Nanobody variants against thioredoxin

Target, a eukaryotic thioredoxin: MSVIHIKSAAEFDTYLSKGKCAVDFTAVWCGPCQFIGPKFDALSKKYTTIQFLKVDVDEVAEIAERLAISAMPTFCFFDNGQQSVSQLVGANEKELDRKLTELESS

Starting nanobody, numbered sequentially along the chain: QVQLVESGGGLVQAGGSLRLSCTASGRTSSIQYFAWFRQAPGKERDRVSAIDWSDGRTWYHDSVKGRFTISRDNAKNTVYLQMNSLKPEDTAVYYCAALARVEGNPNAYYKYWGQGTQVTVSS

Folding the sequences together gives this model.
Amino acid sequence: MSVIHIKSAAEFDTYLSKGKCAVDFTAVWCGPCQFIGPKFDALSKKYTTIQFLKVDVDEVAEIAERLAISAMPTFCFFDNGQQSVSQLVGANEKELDRKLTELESS
Amino acid sequence: QVQLVESGGGLVQAGGSLRLSCTASGRTSSIQYFAWFRQAPGKERDRVSAIDWSDGRTWYHDSVKGRFTISRDNAKNTVYLQMNSLKPEDTAVYYCAALARVEGNPNAYYKYWGQGTQVTVSS
Repeated sequence: MSVIHIKSAAEFDTYLSKGKCAVDFTAVWCGPCQFIGPKFDALSKKYTTIQFLKVDVDEVAEIAERLAISAMPTFCFFDNGQQSVSQLVGANEKELDRKLTELESS
Repeated sequence: QVQLVESGGGLVQAGGSLRLSCTASGRTSSIQYFAWFRQAPGKERDRVSAIDWSDGRTWYHDSVKGRFTISRDNAKNTVYLQMNSLKPEDTAVYYCAALARVEGNPNAYYKYWGQGTQVTVSS
């Protein structure tokens, strides 16, 4: 399943209501965000039971505001709309992989 | 911890020029990137240009390439946007933004916004 680039808060809420989601809160002018982005994409092929979503915080600011996302990149993890695994702040591939394993097995 | 103040906006005729300034204060040593954004009435906010503060590398939106130039003055903690050959579609509120490193987490950045400065280009 390919990574979904979220275009609206309504679209985001629709995906969150359906199973397990991992969300990359990112911006194109953020160097670490751009470095980790391809790694997030690659991980979407490893964790096929999880929907991988990208939210550009400059494009869809409402979502980041609602979730109080103040730093980038931030990764959030949802199970049927509930945050079941704590968020990851920062471009840390090892921790991202570990939290995805945690989400998958929850 | 970082404050950004824009200046230099105003009313200008099509074909004219303006230079915007954005001066940072506070914990400015943590800033890694500056950017200019703009938002026209009824439109979403667009990225206009960005600069890597450490090495001076720049990025421009296609709609402004060749007309706008982002530059920096490290000693003054100031980024500039030189806007030439202005068109009515450039009318917008222009915002300065910065990304600063999170203390204790070198792989994360806080985003800061200025209050904006109005640019109006008349035909």

All structures and binding effects described here were computed, not measured.

1. The first variant made the changes L99K+V102I+Y110V in CDR3 of the starting nanobody. L99 had packed against target W29, C30 and M72, V102 had grazed A71, and Y110 had rested on S70 and A71. Predicted binding was greatly reduced, with no reliable pose. A charged lysine may have suited the nonpolar surroundings of position 99 badly. The starting design remained the parent, the best design so far.

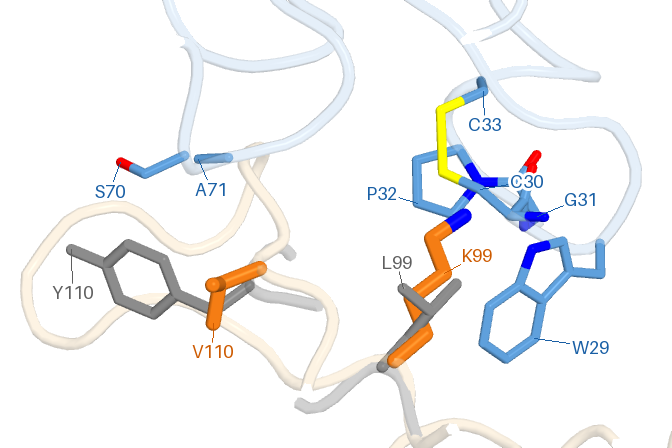
L99K and Y110V overlaid on the parent's pose near target W29, C30, S70 and A71, with old side chains gray, new ones orange and target residues blue. Dashes in these pictures mark polar contacts in a single prediction; the text follows the consensus of the predictions, so the two can differ.

2. L99T+Y109F+K111L again altered CDR3. Besides the contacts of L99, it involved Y109, which touched target P32 and made a backbone hydrogen bond with M72, and K111, which lay against W29 and M72 and formed a salt bridge with D58. The variant was a poorer predicted binder, and its placement was uncertain. Leucine cannot form that salt bridge, which may have contributed.

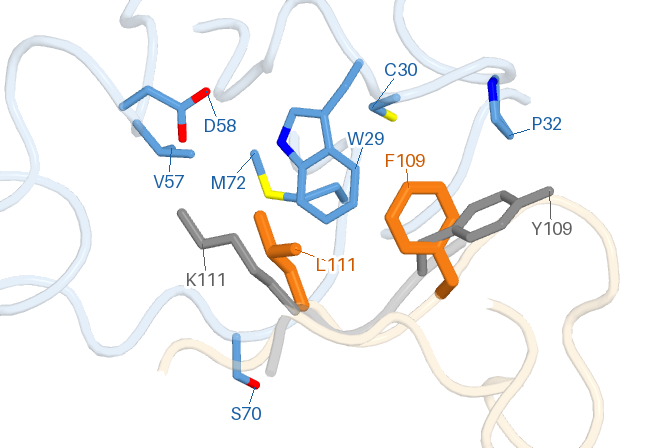
Y109F and K111L with target W29, P32, D58 and M72.

3. Y33W+F34R+N105V reached into CDR1. Y33 had covered target W29, C30 and G31 and hydrogen-bonded to the G31 backbone, F34 had only brushed W29, and N105 in CDR3 had bonded to the V89 backbone. The modelled interface deteriorated sharply, leaving no dependable pose. F34 probably faced the nanobody's core, where arginine would be hard to accommodate.

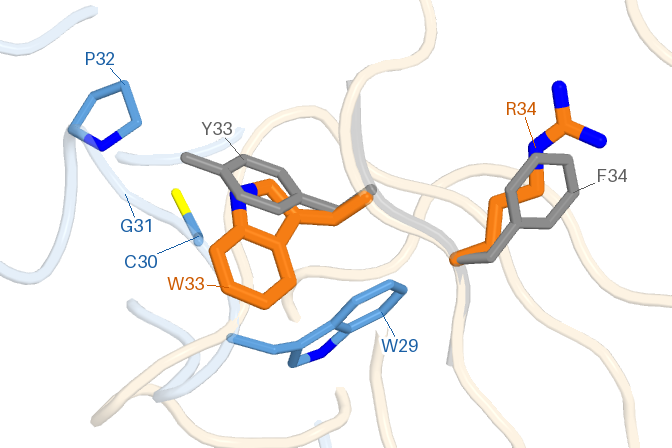
Y33W and F34R overlaid on the parent's pose, beside target W29 to P32.

4. Y33W+Y109R+Y110P replaced three tyrosines, which had met the target at W29 to G31, at P32 and M72, and at S70 and A71, respectively. This variant was predicted to bind more weakly and could not be placed with confidence. Proline restricts the backbone and might have distorted CDR3 beside its hydrogen bond to target M72.

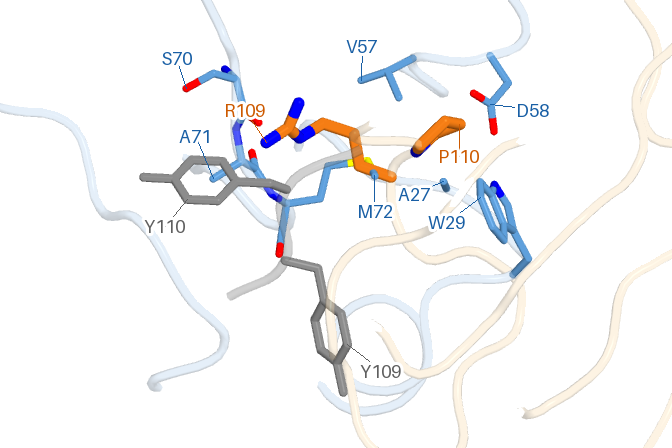
Y109R and Y110P overlaid on the parent's pose, with target W29, S70, A71 and M72.

5. A97G removed a single methyl group at the base of CDR3, where it had touched target W29. Predicted binding was reduced, and no clear pose emerged. The methyl probably helped seat the tryptophan ring, and glycine may also have loosened the loop.

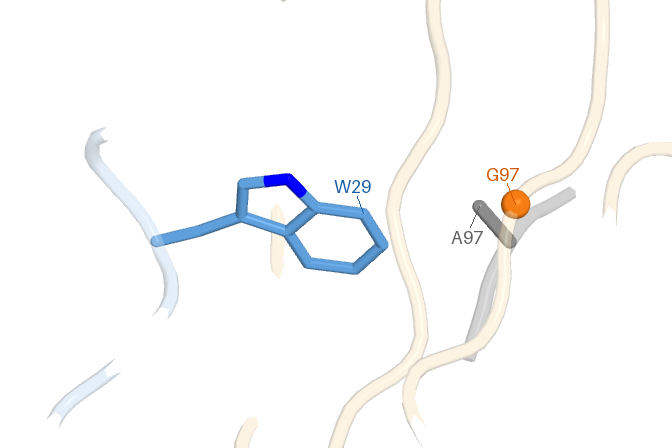
A97G next to target W29.

6. In Y33L+N107I+Y110N, the outer two changes replaced the tyrosines on target W29 to G31 and on S70 and A71. N107 in CDR3 had lain against target G90 and A91, sharing a backbone hydrogen bond with A91. The result was a much poorer predicted binder. Without a trustworthy pose, the loss could not be traced to any one change.

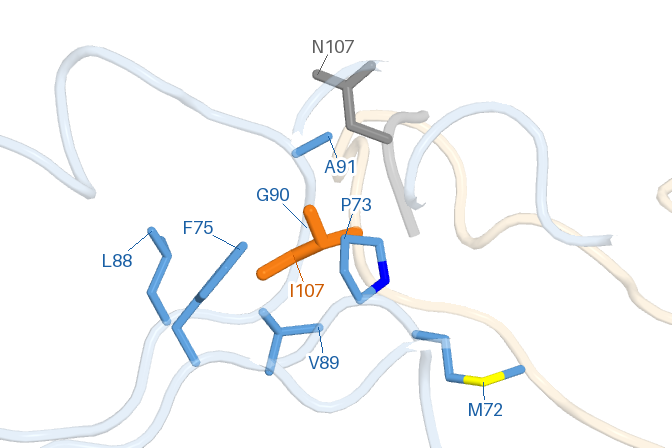
N107I overlaid on the parent's pose, near target V89, G90 and A91.

7. L99R+Y109F+K111Y revisited the leucine on target W29, C30 and M72, the tyrosine on P32, and the lysine paired with D58. The modelled interface deteriorated and had no well-defined pose. Arginine put charge at a nonpolar site while tyrosine removed it from beside an aspartate, and either could have been costly.

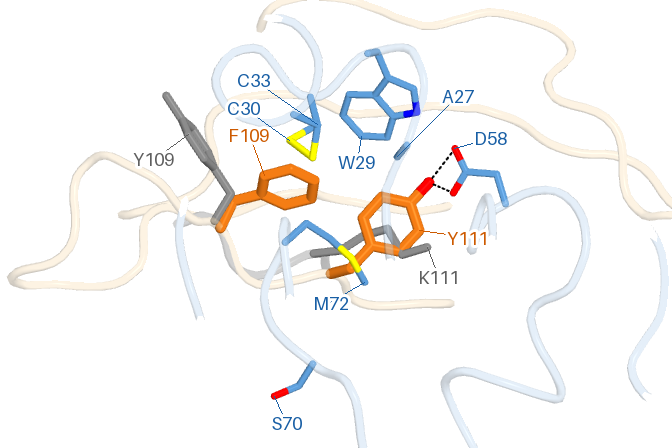
K111Y and Y109F with target W29, C30, D58 and M72.

8. Y33A+F34M+Y110H exchanged the tyrosine spanning target W29 to G31, its neighbour at the fringe of W29, and the tyrosine on S70 and A71. The variant was predicted to bind much more tightly and became the parent. A33 touched only W29, M34 stayed marginal, and H110 both packed on target S70 and hydrogen-bonded to its backbone. Nanobody framework residue R47 gained a salt bridge with target D58, while K111 lost contact with M72. The new polar bonds, or more room around W29, may explain the gain, but none of the three changes was tested alone.

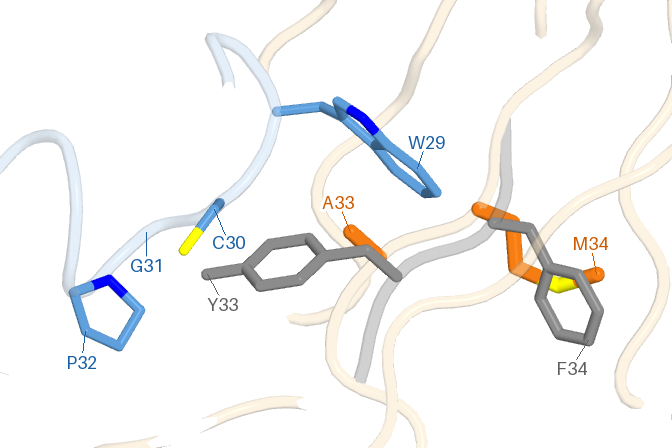
Y33A and F34M beside target W29, C30, G31 and P32.

9. N107Y enlarged the residue that lay on target G90 and A91 and bonded to the A91 backbone. Predicted binding was essentially unchanged, so the parent was kept. Tyrosine no longer packed on G90 but retained both interactions with A91. The tolerance probably arose because the hydrogen bond used the main chain.

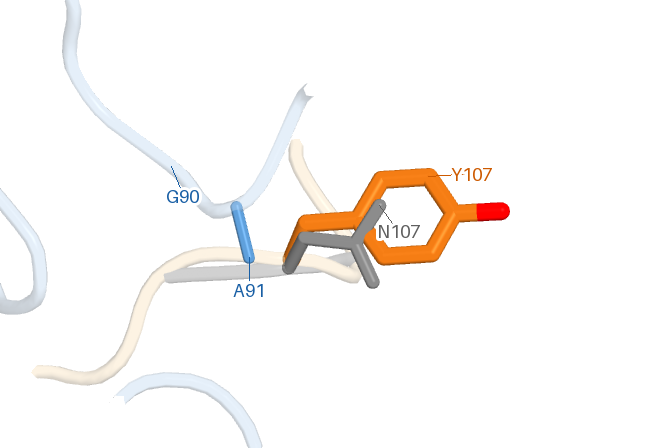
N107Y with target G90 and A91.

10. N105S shortened the side chain that had hydrogen-bonded to the backbone of target V89. The modelled interface was about as good as before, and the change was not carried forward. S105 made no lasting target contact, and nanobody L99 lost its contact with target M72. Neither interaction appeared essential.

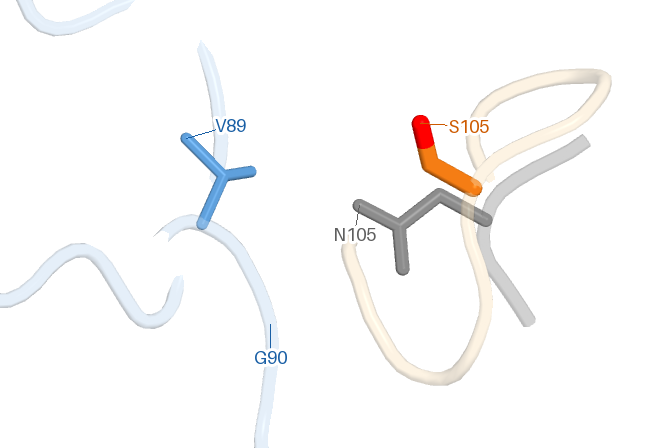
N105S near target V89 and G90.

11. L99D+A108L+Y109F changed three CDR3 residues. L99 had packed on target W29, C30 and M72, and A108 had skimmed A71, M72, V89 and G90. Y109, in this parent, touched C30 and P32 and bonded to the M72 backbone. Predicted binding was severely reduced, with no credible pose. Burying an aspartate against tryptophan and methionine was a plausible cause.

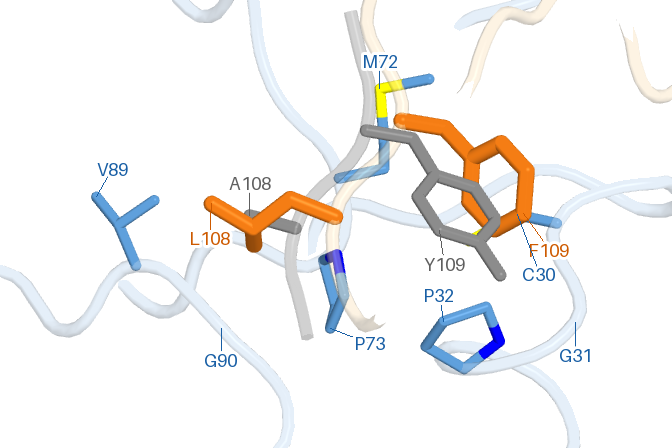
Y109F and A108L with target C30, P32, M72, V89 and G90.

12. L99F+A108I+Y109L put nonpolar residues at the same three sites, which had centred on target W29, lightly met V89 and G90, and covered C30 and P32. The variant was predicted to bind far more weakly, and its pose shifted. F99 reached only W29, I108 packed on V89 and G90, and L109 kept the tyrosine's contacts. K111 gained a backbone hydrogen bond with target S70, but nanobody A35 and F37 came off W29, and F37 also left D58. Added bulk at 99 or 108 may have pushed the nanobody away from the tryptophan.

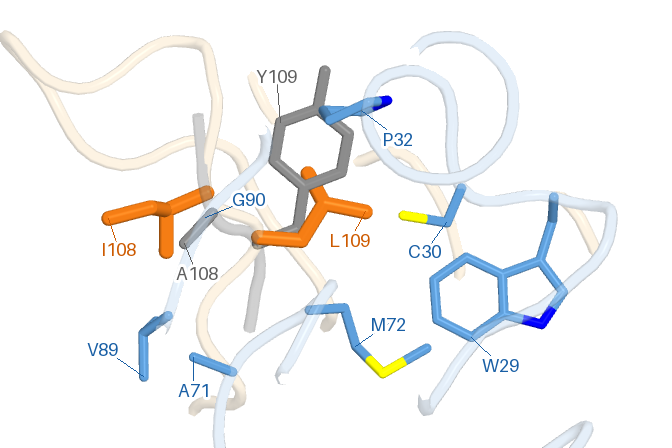
Y109L and A108I with target C30, P32, M72, V89 and G90.

13. A33G+L99M+Y109K altered two residues that had touched target W29, along with the tyrosine over C30 and P32. The modelled interface deteriorated badly, and the pose was unresolved. Losing a methyl, swapping leucine for a more flexible chain and placing charge on a nonpolar patch could each have played a part.

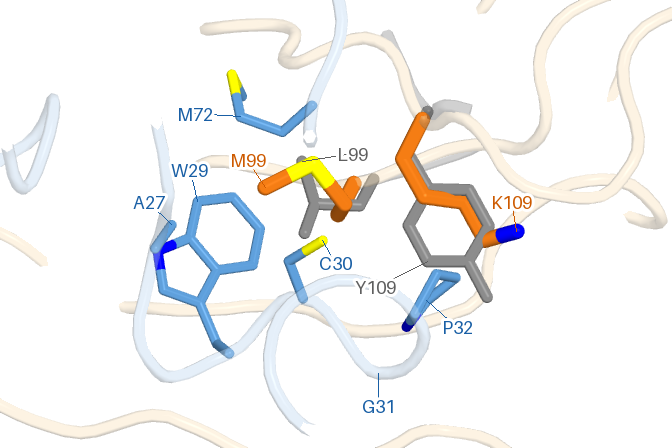
Y109K and L99M with target W29, C30, P32 and M72.

14. L99N changed only the leucine lying against target W29, C30 and M72. This was a far poorer predicted binder, lacking a reliable pose. Asparagine is close to leucine in size but polar, so the result suggested that the site needed a hydrophobic side chain.

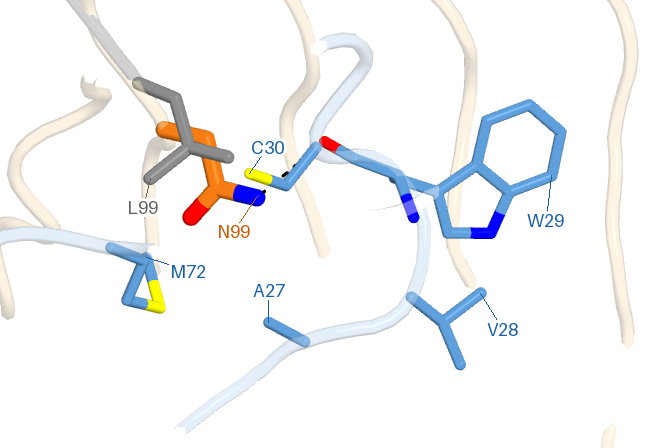
L99N among target W29, C30 and M72.

15. A33E+L99M+N105V replaced the alanine on target W29, the leucine on W29, C30 and M72, and the asparagine bonded to V89. Predicted binding was strongly reduced, and no convincing placement was found. Glutamate may have been too large and polar beside W29, though L99M, shared with variant 13, could also have been responsible.

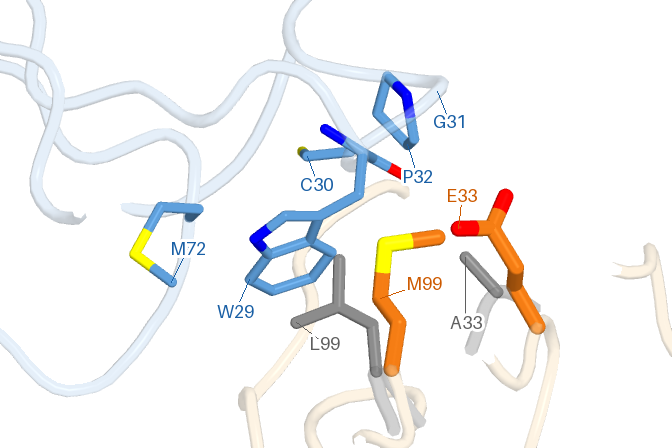
L99M and A33E with target W29, C30, G31 and M72.

16. R101I replaced a CDR3 arginine that had made no persistent contact with the target. The modelled interface improved greatly, and this variant became the parent. I101 made no persistent contact either, so the contacts did not explain the gain. A branched, uncharged residue might have favored the loop's bound shape.

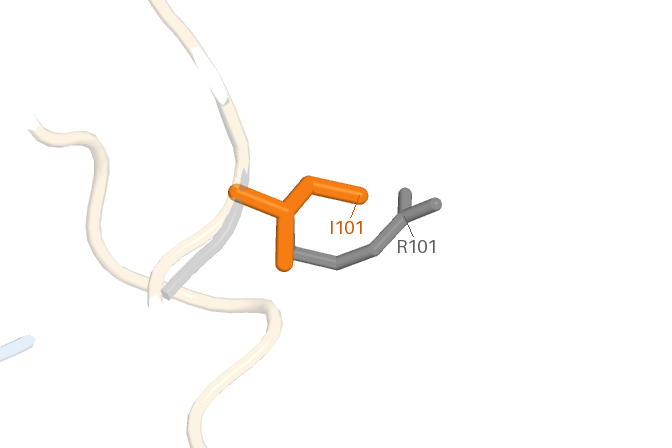
R101I, with no target residue close enough to be drawn.

17. L99Y put a phenol ring in place of the leucine on target W29, C30 and M72. The variant was predicted to bind much more weakly, in a shifted pose. Y99 touched W29 and both packed on and hydrogen-bonded to D58. Nanobody Q32 now reached W29, and N107 met V89 and the M72 backbone, but nanobody A35, F37 and A50 all lost W29. As with phenylalanine in variant 12, the ring seemed too large to preserve the fit around the tryptophan.

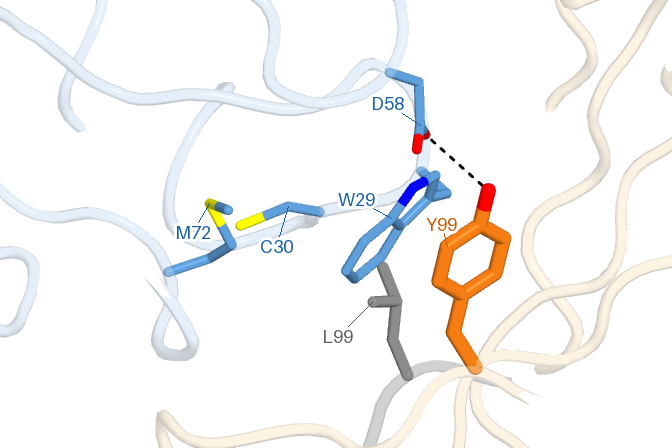
L99Y with target W29, C30, D58 and M72.

18. A97F enlarged the alanine that had touched target W29. Predicted binding was reduced by a wide margin. F97 only grazed D58. Nanobody A35 and F37 lost W29 and R47 lost V28, although Y109 gained G31 and K111 regained M72. The phenyl ring probably took space that W29 needed. Together with A97G, this pointed to a close fit for alanine.

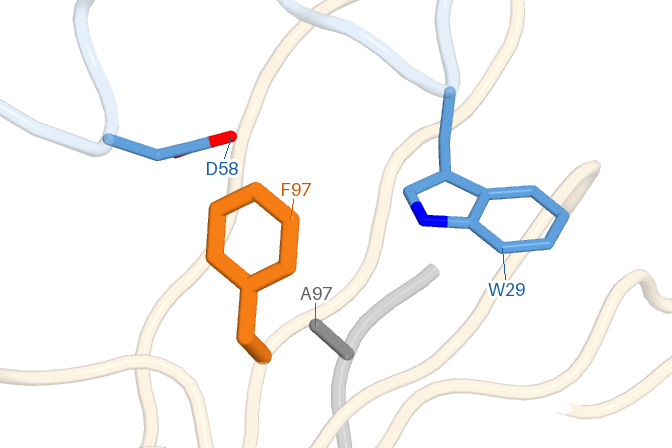
A97F with target W29 and D58.

The best design was variant 16, a far better predicted binder than the start, with a confidently modelled interface. It carried Y33A+F34M+R101I+Y110H: QVQLVESGGGLVQAGGSLRLSCTASGRTSSIQAMAWFRQAPGKERDRVSAIDWSDGRTWYHDSVKGRFTISRDNAKNTVYLQMNSLKPEDTAVYYCAALAIVEGNPNAYHKYWGQGTQVTVSS

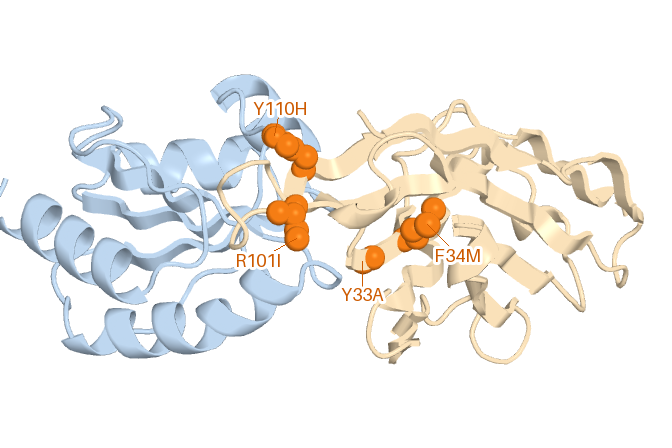
The final complex, with the target pale blue, the nanobody pale orange and side chains that differ from the start as orange spheres.

The predictions favor a snug, largely nonpolar pocket for target W29, formed by nanobody A33, A35, F37, A50, W59, A97, L99 and K111. The clearest preferences were for alanine at 97, where smaller and larger residues both fared worse, and leucine at 99, where no variant with a replacement matched its parent. Polar residues at 99 and aromatic rings at either position are best avoided, since new contacts elsewhere did not make up for disturbing the pocket.

Beside the pocket, the favored design offers positive charge, with R47 pairing with target D56 and D58, and K111 with D58. Its CDR3 makes backbone hydrogen bonds from N107 to target A91 and from Y109 to M72, while Y109 also covers C30 and P32. Of these residues, only N107 was changed alone. It accepted tyrosine, much as nearby N105 accepted serine.

Alanine at 33, methionine at 34 and histidine at 110, the last bonding to target S70, are favored as a set. Isoleucine is favored over arginine at 101, which suggests that loop residues with no steady target contact can still strongly affect predicted binding.